# Designing a minibinder against a Bacillota Cys-tRNA deacylase

The binder covers a patch of the Bacillota Cys-tRNA(Pro)/Cys-tRNA(Cys) deacylase formed mainly by a short helix, the loop after it and the C-terminal tail. Leucines, a phenylalanine and a tryptophan lie there among acidic side chains and a few lysines.

Target sequence: MNKTNALRELDFNHIVYTPYEYDESIVDGVGVAKALGEDPDSVFKSIVCVNEKKEHFIFEVPVAHSIDLKKAAHYTNSKWVELIPYKELLPLTGYIHGGCSPIGLKKAMPVYIDETALLFDKIYISGGKRGLQVCLSPKDLVAFLKAQVKDIVLWKN

The starting design is a helical minibinder of 89 residues that meets this surface with its first two helices.

Starting sequence: EEEEAEKEFEKLKEEARELIKEIKGDKESKKELRKLYREFRKRYDEKFYKLFDDDELGGDKKKKLIKDFKEFIKDFRERLKLLKKKFKK

Computed backbone of the complex, before any changes:
């Protein structure tokens, strides 16, 4: 297994995790949950945003749901936030689309994780490349990343 | 007054997240708690978030909404108590 920055960081910090490989052609988050045979609500996607001050933030939300950009702006004390352009992901994070992890980011940024992560004993996040997920304790993840746990999901209609 | 109620809602959500740890090996009970949690977050977003986001909300409408929010919190607390009872032997 080729180690990503995410796996190196987990190993270096002695964080307990289990890696799971899946067909790397699957880039859809719900499709990833299906391929793993796991509840889509326990599988999280990473969304990188920028605010009016050009500050960056990474949000972890369940793959079947959307980030609420108003909530995200509120919790980051921003006038607004928006997803970064697709082409900016790799130079900013060191990860490609479909393989972005909150762990091992090239540029450090604040991490926000949706509250529902704490409703599971284990959650799934990207292992830092397409075709790789890591399963770990959300409590361990929050502590390791010094993440803020907030309601950041768009629940309207 | 509405700030106190919001703090209580946040505390109840934290209690629910801790309760999930007490449910050992019962997948159906965990699913039920997660469903309840999501239901209350959705209801909060649809009806009560505007108490804190809508500067033009006032008068009798605001008073009624605060009352409804307190009832919502009471409902959440009672349903969590019932689930906790159900999960214990």
């Amino acid at each position: 297994m080729n180690k990503t920055n995410a796996l190196r960081e987990l190993d270096f910090n002695h964080i307990v995790y289990t890696p799971y490989e899946y067909d790397e052609s699957i880039v859809d988050g719900v499709g990833v949950a299906k391929a793993l045979g796991e509840d889509p609500d326990s599988v999280f996607k990473s969304i990188v945003c920028v605010n009016e001050k050009k500050e960056h933030f990474i949000f972890e939300v369940p793959v079947a749901h959307s980030i609420d950009l108003k909530k995200a702006a509120h919790y980051t004390n921003s006038k607004w936030v928006e997803l970064i352009p697709y082409k900016e992901l790799l130079p900013l994070t060191g990860y490609i689309h479909g393989g972005c992890s909150p762990i091992g980011l090239k540029k450090a940024m604040p991490v926000y994780i949706d509250e529902t992560a704490l409703l599971f004993d284990k959650i799934y996040i990207s292992g830092g490349k397409r075709g790789l997920q890591v399963c770990l304790s959300p409590k361990d993840l929050v502590a390791f990343l010094k993440a803020q746990v907030k309601d950041i999901v768009l629940w309207k209609n | 007054e509405e700030e106190e109620a919001e703090k209580e809602f946040e505390k109840l959500k934290e209690e629910a997240r801790e309760l999930i740890k007490e449910i050992k090996g019962d997948k159906e009970s965990k699913k039920e708690l997660r469903k309840l949690y999501r239901e209350f977050r959705k209801r909060y977003d649809e009806k009560f978030y505007k108490l804190f986001d809508d500067d033009e909300l006032g008068g009798d409408k605001k008073k009624k909404l605060i009352k409804d929010f307190k009832e919502f919190i009471k409902d959440f607390r009672e349903r969590l108590k019932l689930l906790k009872k159900k999960f214990k032997k």

All the structures and binding effects described here are computed, and none is measured.

## E10N and I20V

Both replacements are in binder helix 1, where E10 sits near the like charge of target E115 and I20 rests against target L119. The variant is predicted to bind about as well as the start, which stays the running best. N10 has no lasting contact, and V20 still reaches L119, so the charge repulsion may cost little.

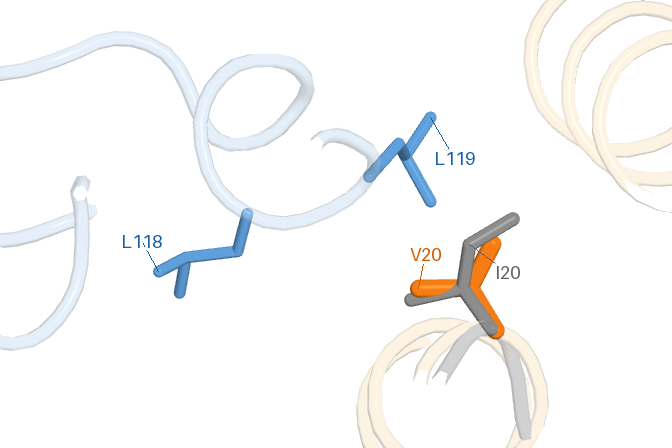
I20V beside target L118 and L119, with the old side chain gray, the new one orange and target residues blue. These views use one predicted model apiece and draw its polar contacts as dashes; the discussion ignores those that don't recur across predictions.

## A16L and K42R

A16 in helix 1 makes no regular contact with the target, while K42 in helix 2 lies against target W155. This pair is predicted to bind worse and is dropped. Neither new side chain holds on to the target, and binder R38 stops packing against target D41. Lost packing may explain the decline, though the replacements cannot be separated.

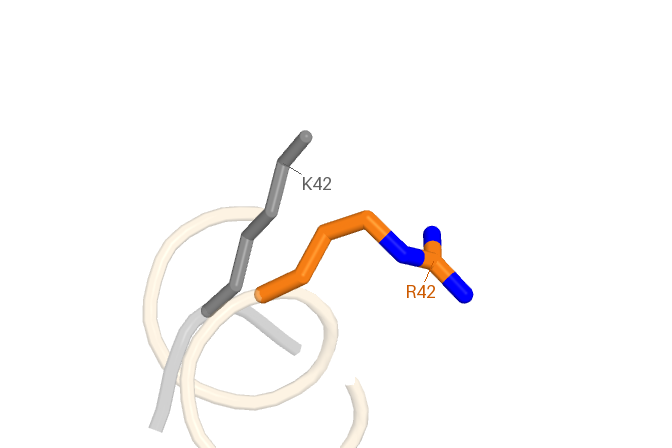
K42R, with the old binder laid onto the new pose and no target residue near enough to draw.

## I20N and R38Y

I20 touches target L119, and R38 in helix 2 lies against target D41 and W155, forming a salt bridge with the aspartate. Predicted binding is essentially unchanged, so the start remains the running best. N20 keeps the L119 contact and hydrogen-bonds to the backbone of target L118, while Y38 meets target D41, T116 and W155. These gains perhaps offset the lost salt bridge.

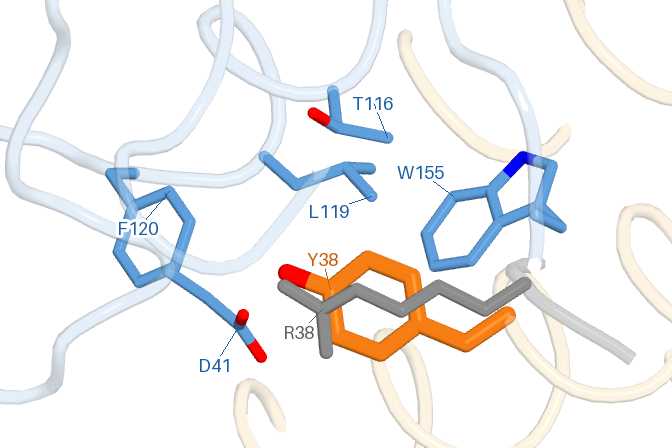
R38Y among target D41, T116, L119, F120 and W155.

## I20F

Here the binder's I20, whose only partner is target L119, becomes phenylalanine. The variant is predicted to bind better and becomes the running best. The ring spans target L119, F120 and D121, probably burying nonpolar surface that isoleucine cannot reach.

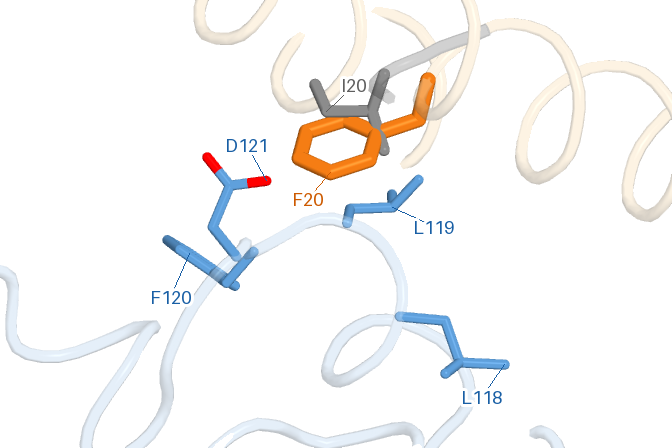
I20F beside target L118, L119, F120 and D121.

## K13R

K13 in helix 1 leans on target E115 and pairs with its charge. Arginine makes no appreciable difference to predicted binding, and lysine stays. R13 forms the same salt bridge, suggesting that either positive side chain serves.

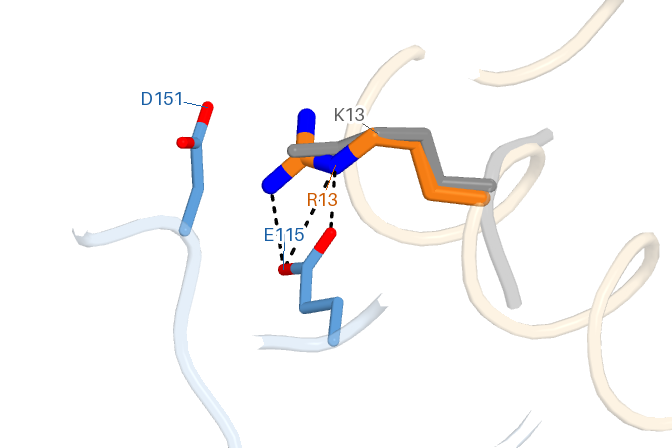
K13R with target E115 and D151.

## A16P

In the running best, A16 of helix 1 just grazes target L119. With proline there, the design is predicted to bind far worse. P16 grazes the same leucine, so the contacts do not explain the loss. A likely cause is strain in the helix, since proline lacks the amide hydrogen needed for a helical hydrogen bond.

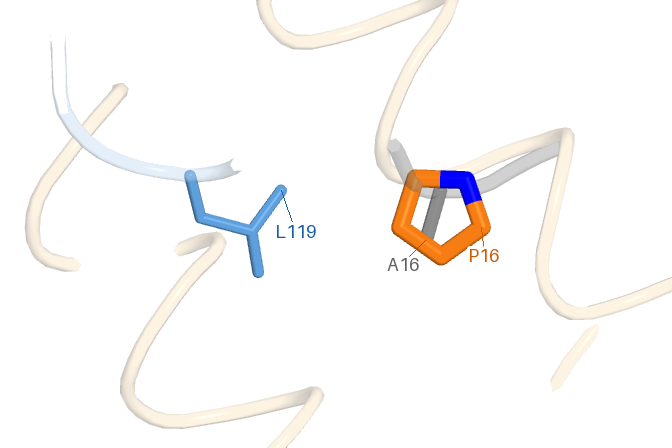
A16P next to target L119.

## R17Y and F20H

In helix 1, R17 forms a salt bridge with target E115 and touches L118, while F20 covers target L119, F120 and D121. The variant is predicted to bind much worse. Y17 hydrogen-bonds to E115 and touches both leucines, and H20 keeps the ring's partners while bonding to the L119 backbone. Binder K13 and Y37, however, no longer pack against E115. The lost charge pair, the more polar ring at position 20, or both could be responsible.

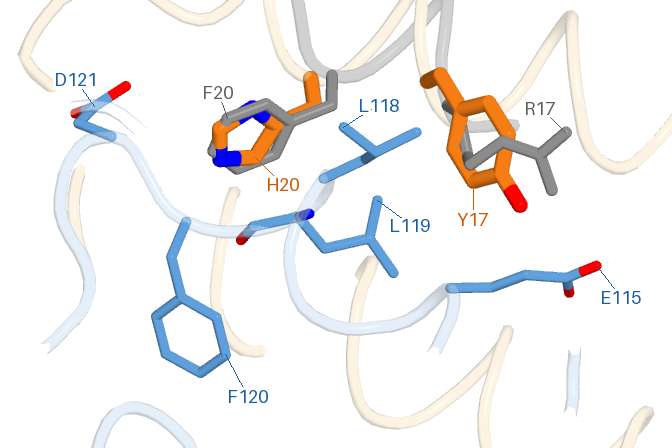
R17Y and F20H with target E115, L118, L119, F120 and D121.

## F20K

Lysine replaces the binder ring that lies across target L119, F120 and D121. Predicted binding is far worse, and phenylalanine is retained. K20 runs along target L118, L119 and F120 and makes a salt bridge with D121, but binder R34 loses its hydrogen bond to the L119 backbone. The new charge pair apparently cannot make up for the ring and that bond.

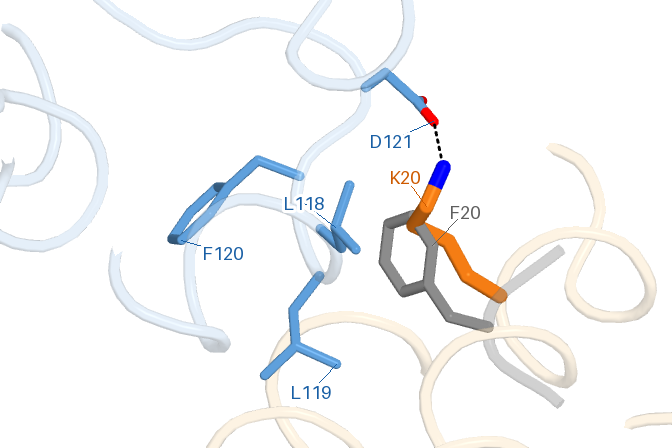
F20K alongside target L118, L119, F120 and D121.

## R34Y and R38F

Both arginines belong to helix 2. R34 hydrogen-bonds to the backbone of target L119 and rests on L119 and F120, while R38 pairs with target D41 and touches W155. This variant is predicted to bind far worse. It cannot be placed reliably on the target, so its contacts are unknown. Losing either arginine's polar interaction could contribute.

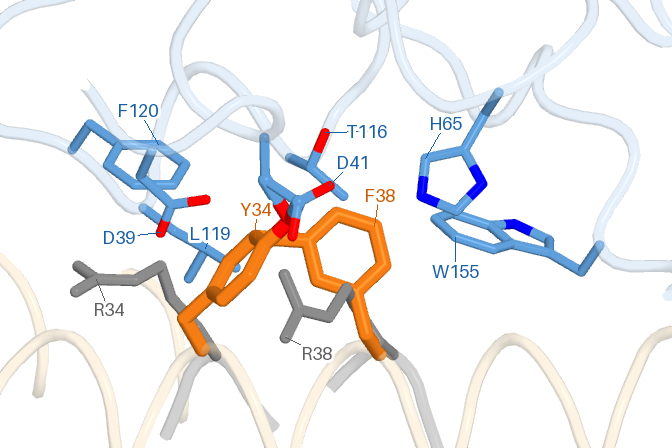
R34Y and R38F, with target residues including D41, L119, F120 and W155.

## R41F

R41 in helix 2 forms salt bridges with target D114, E115 and D151 and lies against D151 and W155. With phenylalanine, the design is predicted to bind much worse, and no dependable pose emerges. The cause might be the missing charge or the shape of the rigid ring.

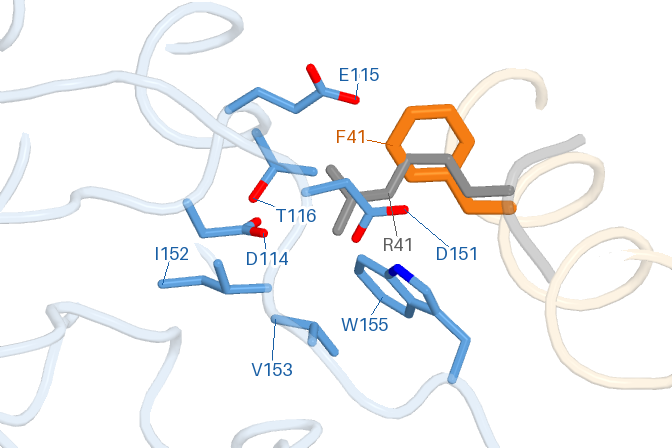
R41F amid target residues including D114, E115, D151 and W155.

## R34K

This replacement keeps the charge of binder R34, which lies on target L119 and F120 and bonds to the L119 backbone. The lysine variant is predicted to bind far worse, and its position on the target is uncertain. Charge alone seems insufficient here: arginine's reach and flat, hydrogen-bonding guanidinium group probably matter.

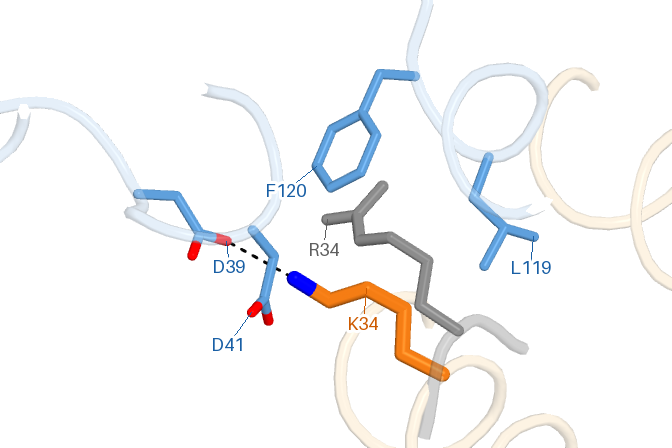
R34K with target D39, D41, L119 and F120.

## K30Y and D45L

In helix 2, K30 pairs with target D121. D45 pairs with target K71, sits near the like charge of D151, and touches W155 while hydrogen-bonding to its backbone. Binding is predicted to be far worse, leaving the I20F design as the running best. No trustworthy pose shows why, but the two salt bridges may help hold the helix in register.

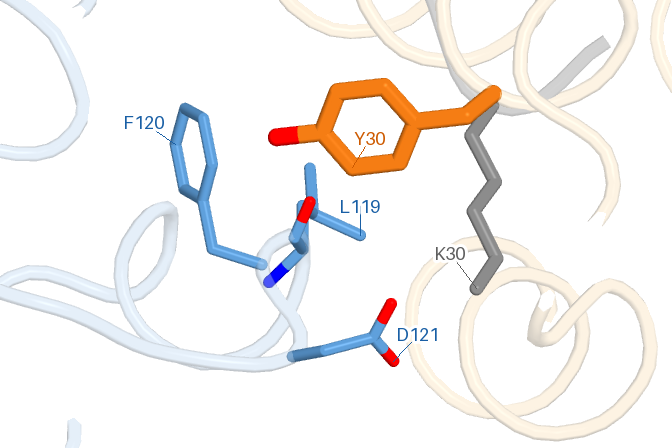
K30Y near target L119, F120 and D121, with the variant laid onto the earlier design's pose.

## R38Y and R41L

Both of these helix 2 arginines touch target W155, with R38 bridging to target D41 and R41 to target D114, E115 and D151. The variant is predicted to bind better, and both replacements join F20 in the running best. Y38 settles against target D41, T116 and W155, and L41 against W155.

Nonpolar packing around the tryptophan plausibly outweighs salt bridges that must compete with water. Neither replacement is tested alone, so the credit belongs to the pair. Position 41 can evidently do without a charge in this setting, which hints that shape counts against the earlier R41F.

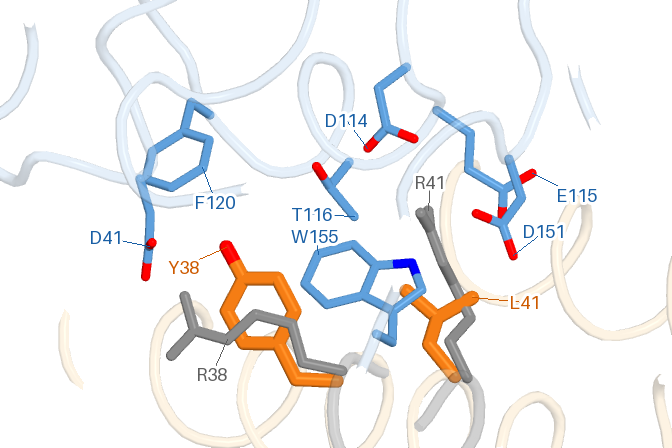
R38Y and R41L among target residues including D41, E115, T116, D151 and W155.

## L41F and E46D

In helix 2, L41 rests on target W155, and E46 only brushes target K156 and N157. Together the replacements give a design predicted to bind far worse. F41 reaches target E115, D151 and W155, while D46 skims the tail. Elsewhere, binder K13 and Y37 lose their packing against E115, and F20 against target D121. The ring may wedge the surfaces apart, which would fit R41F too, although a role for E46D is not excluded.

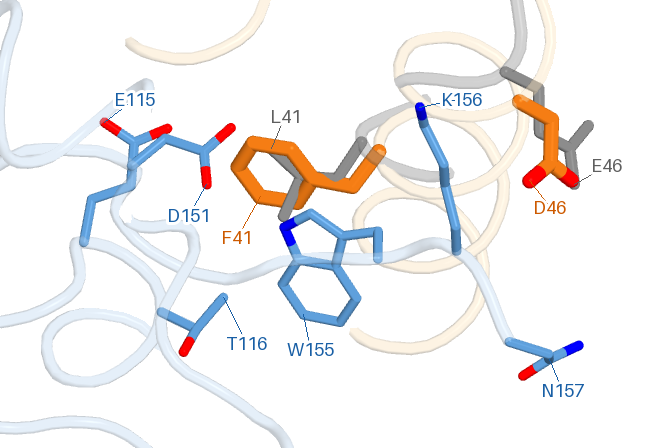
L41F and E46D with target residues including E115, D151, W155 and K156.

## E18D

E18 in helix 1 has no consistent partner on the target. Shortening it to aspartate leaves predicted binding about level, and the replacement is not kept. D18 also stays clear of the target, which probably explains the indifference.

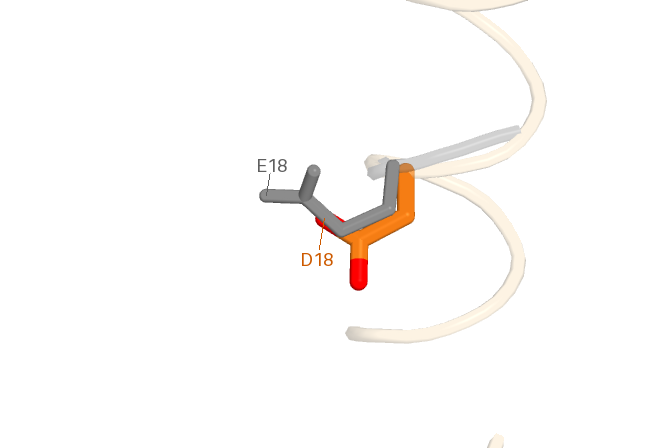
E18D, with no target residue close enough to draw.

## K7A

Alanine replaces K7, a helix 1 residue without a stable target contact. The variant is predicted to bind much as the running best does, so lysine remains. A7 finds no partner either, and this charge appears dispensable.

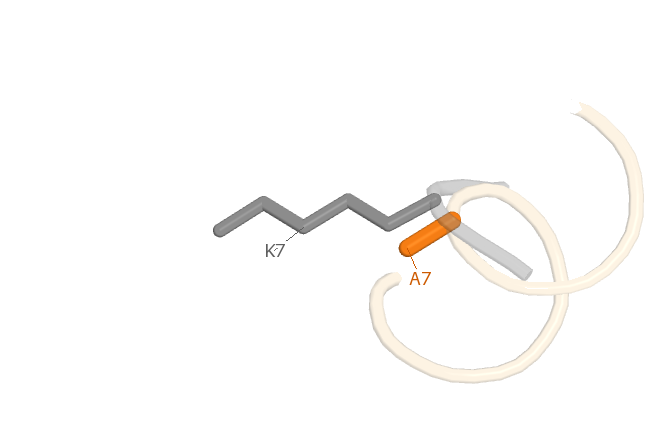
K7A, with no target residue within drawing range.

## Y37V and L65I

Y37 in helix 2 hydrogen-bonds to target E115 and nestles against E115, T116 and L119, whereas L65 in helix 3 lies off the interface. Much worse binding is predicted, and the pair is discarded. V37 retains only L119, I65 makes no steady contact, and binder F20 loses target D121. Removing the tyrosine's ring and hydroxyl is the likelier cause, though L65I could affect the binder's fold.

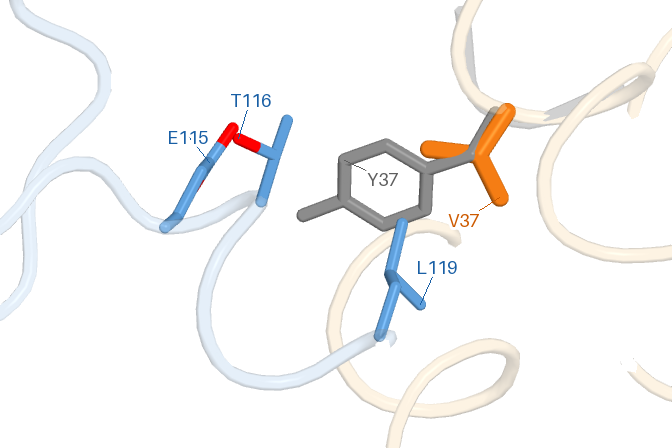
Y37V facing target E115, T116 and L119.

## G58D

G58 sits in a binder loop and does not engage the target. With aspartate, predicted binding hardly moves, and the running best stands. D58 likewise has no target partner, and the loop seems to accommodate it.

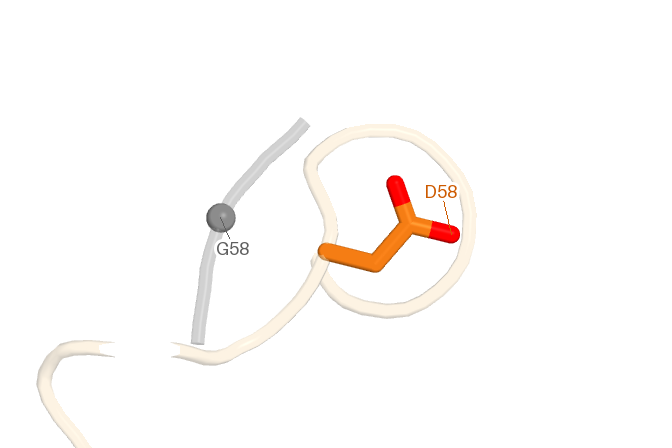
G58D, with no target residue near enough to show.

## The final design

The overall best carries I20F, R38Y and R41L. It is predicted to bind far better than the start, and its interface is modelled with confidence.

Final sequence: EEEEAEKEFEKLKEEARELFKEIKGDKESKKELRKLYYEFLKRYDEKFYKLFDDDELGGDKKKKLIKDFKEFIKDFRERLKLLKKKFKK

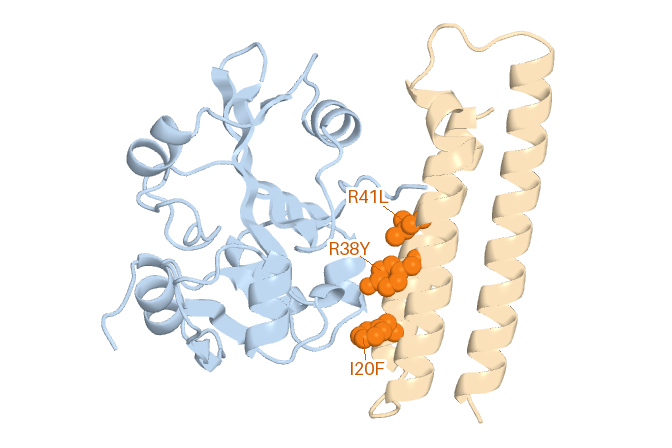
The whole final complex, with the target pale blue, the binder pale orange and side chains that differ from the start as orange spheres.

## What this target wants from a binder

The predictions favor covering two nonpolar areas of the target. At L119 and F120, they prefer phenylalanine at binder position 20 and arginine at 34, which bonds to the target backbone. At target W155, they favor tyrosine at 38 together with leucine at 41. Between these areas, binder Y37 supplies both packing and a hydrogen bond to target E115.

Complementary charges surround this core in the final model: binder K13 and R17 pair with target E115, K30 with target D121, D45 with target K71, and D53 with target K70. Their individual worth is unresolved, though position 13 accepts arginine about as well as lysine.

The predictions argue against proline at binder position 16, lysine at 20 or 34, and phenylalanine at 41, and probably against shrinking Y37. The replacements tried away from the interface, at 7, 18 and 58, offer no predicted gain. Despite its many acidic residues, this surface appears to reward side chains that fit its nonpolar areas without disturbing neighboring contacts more than it rewards extra salt bridges.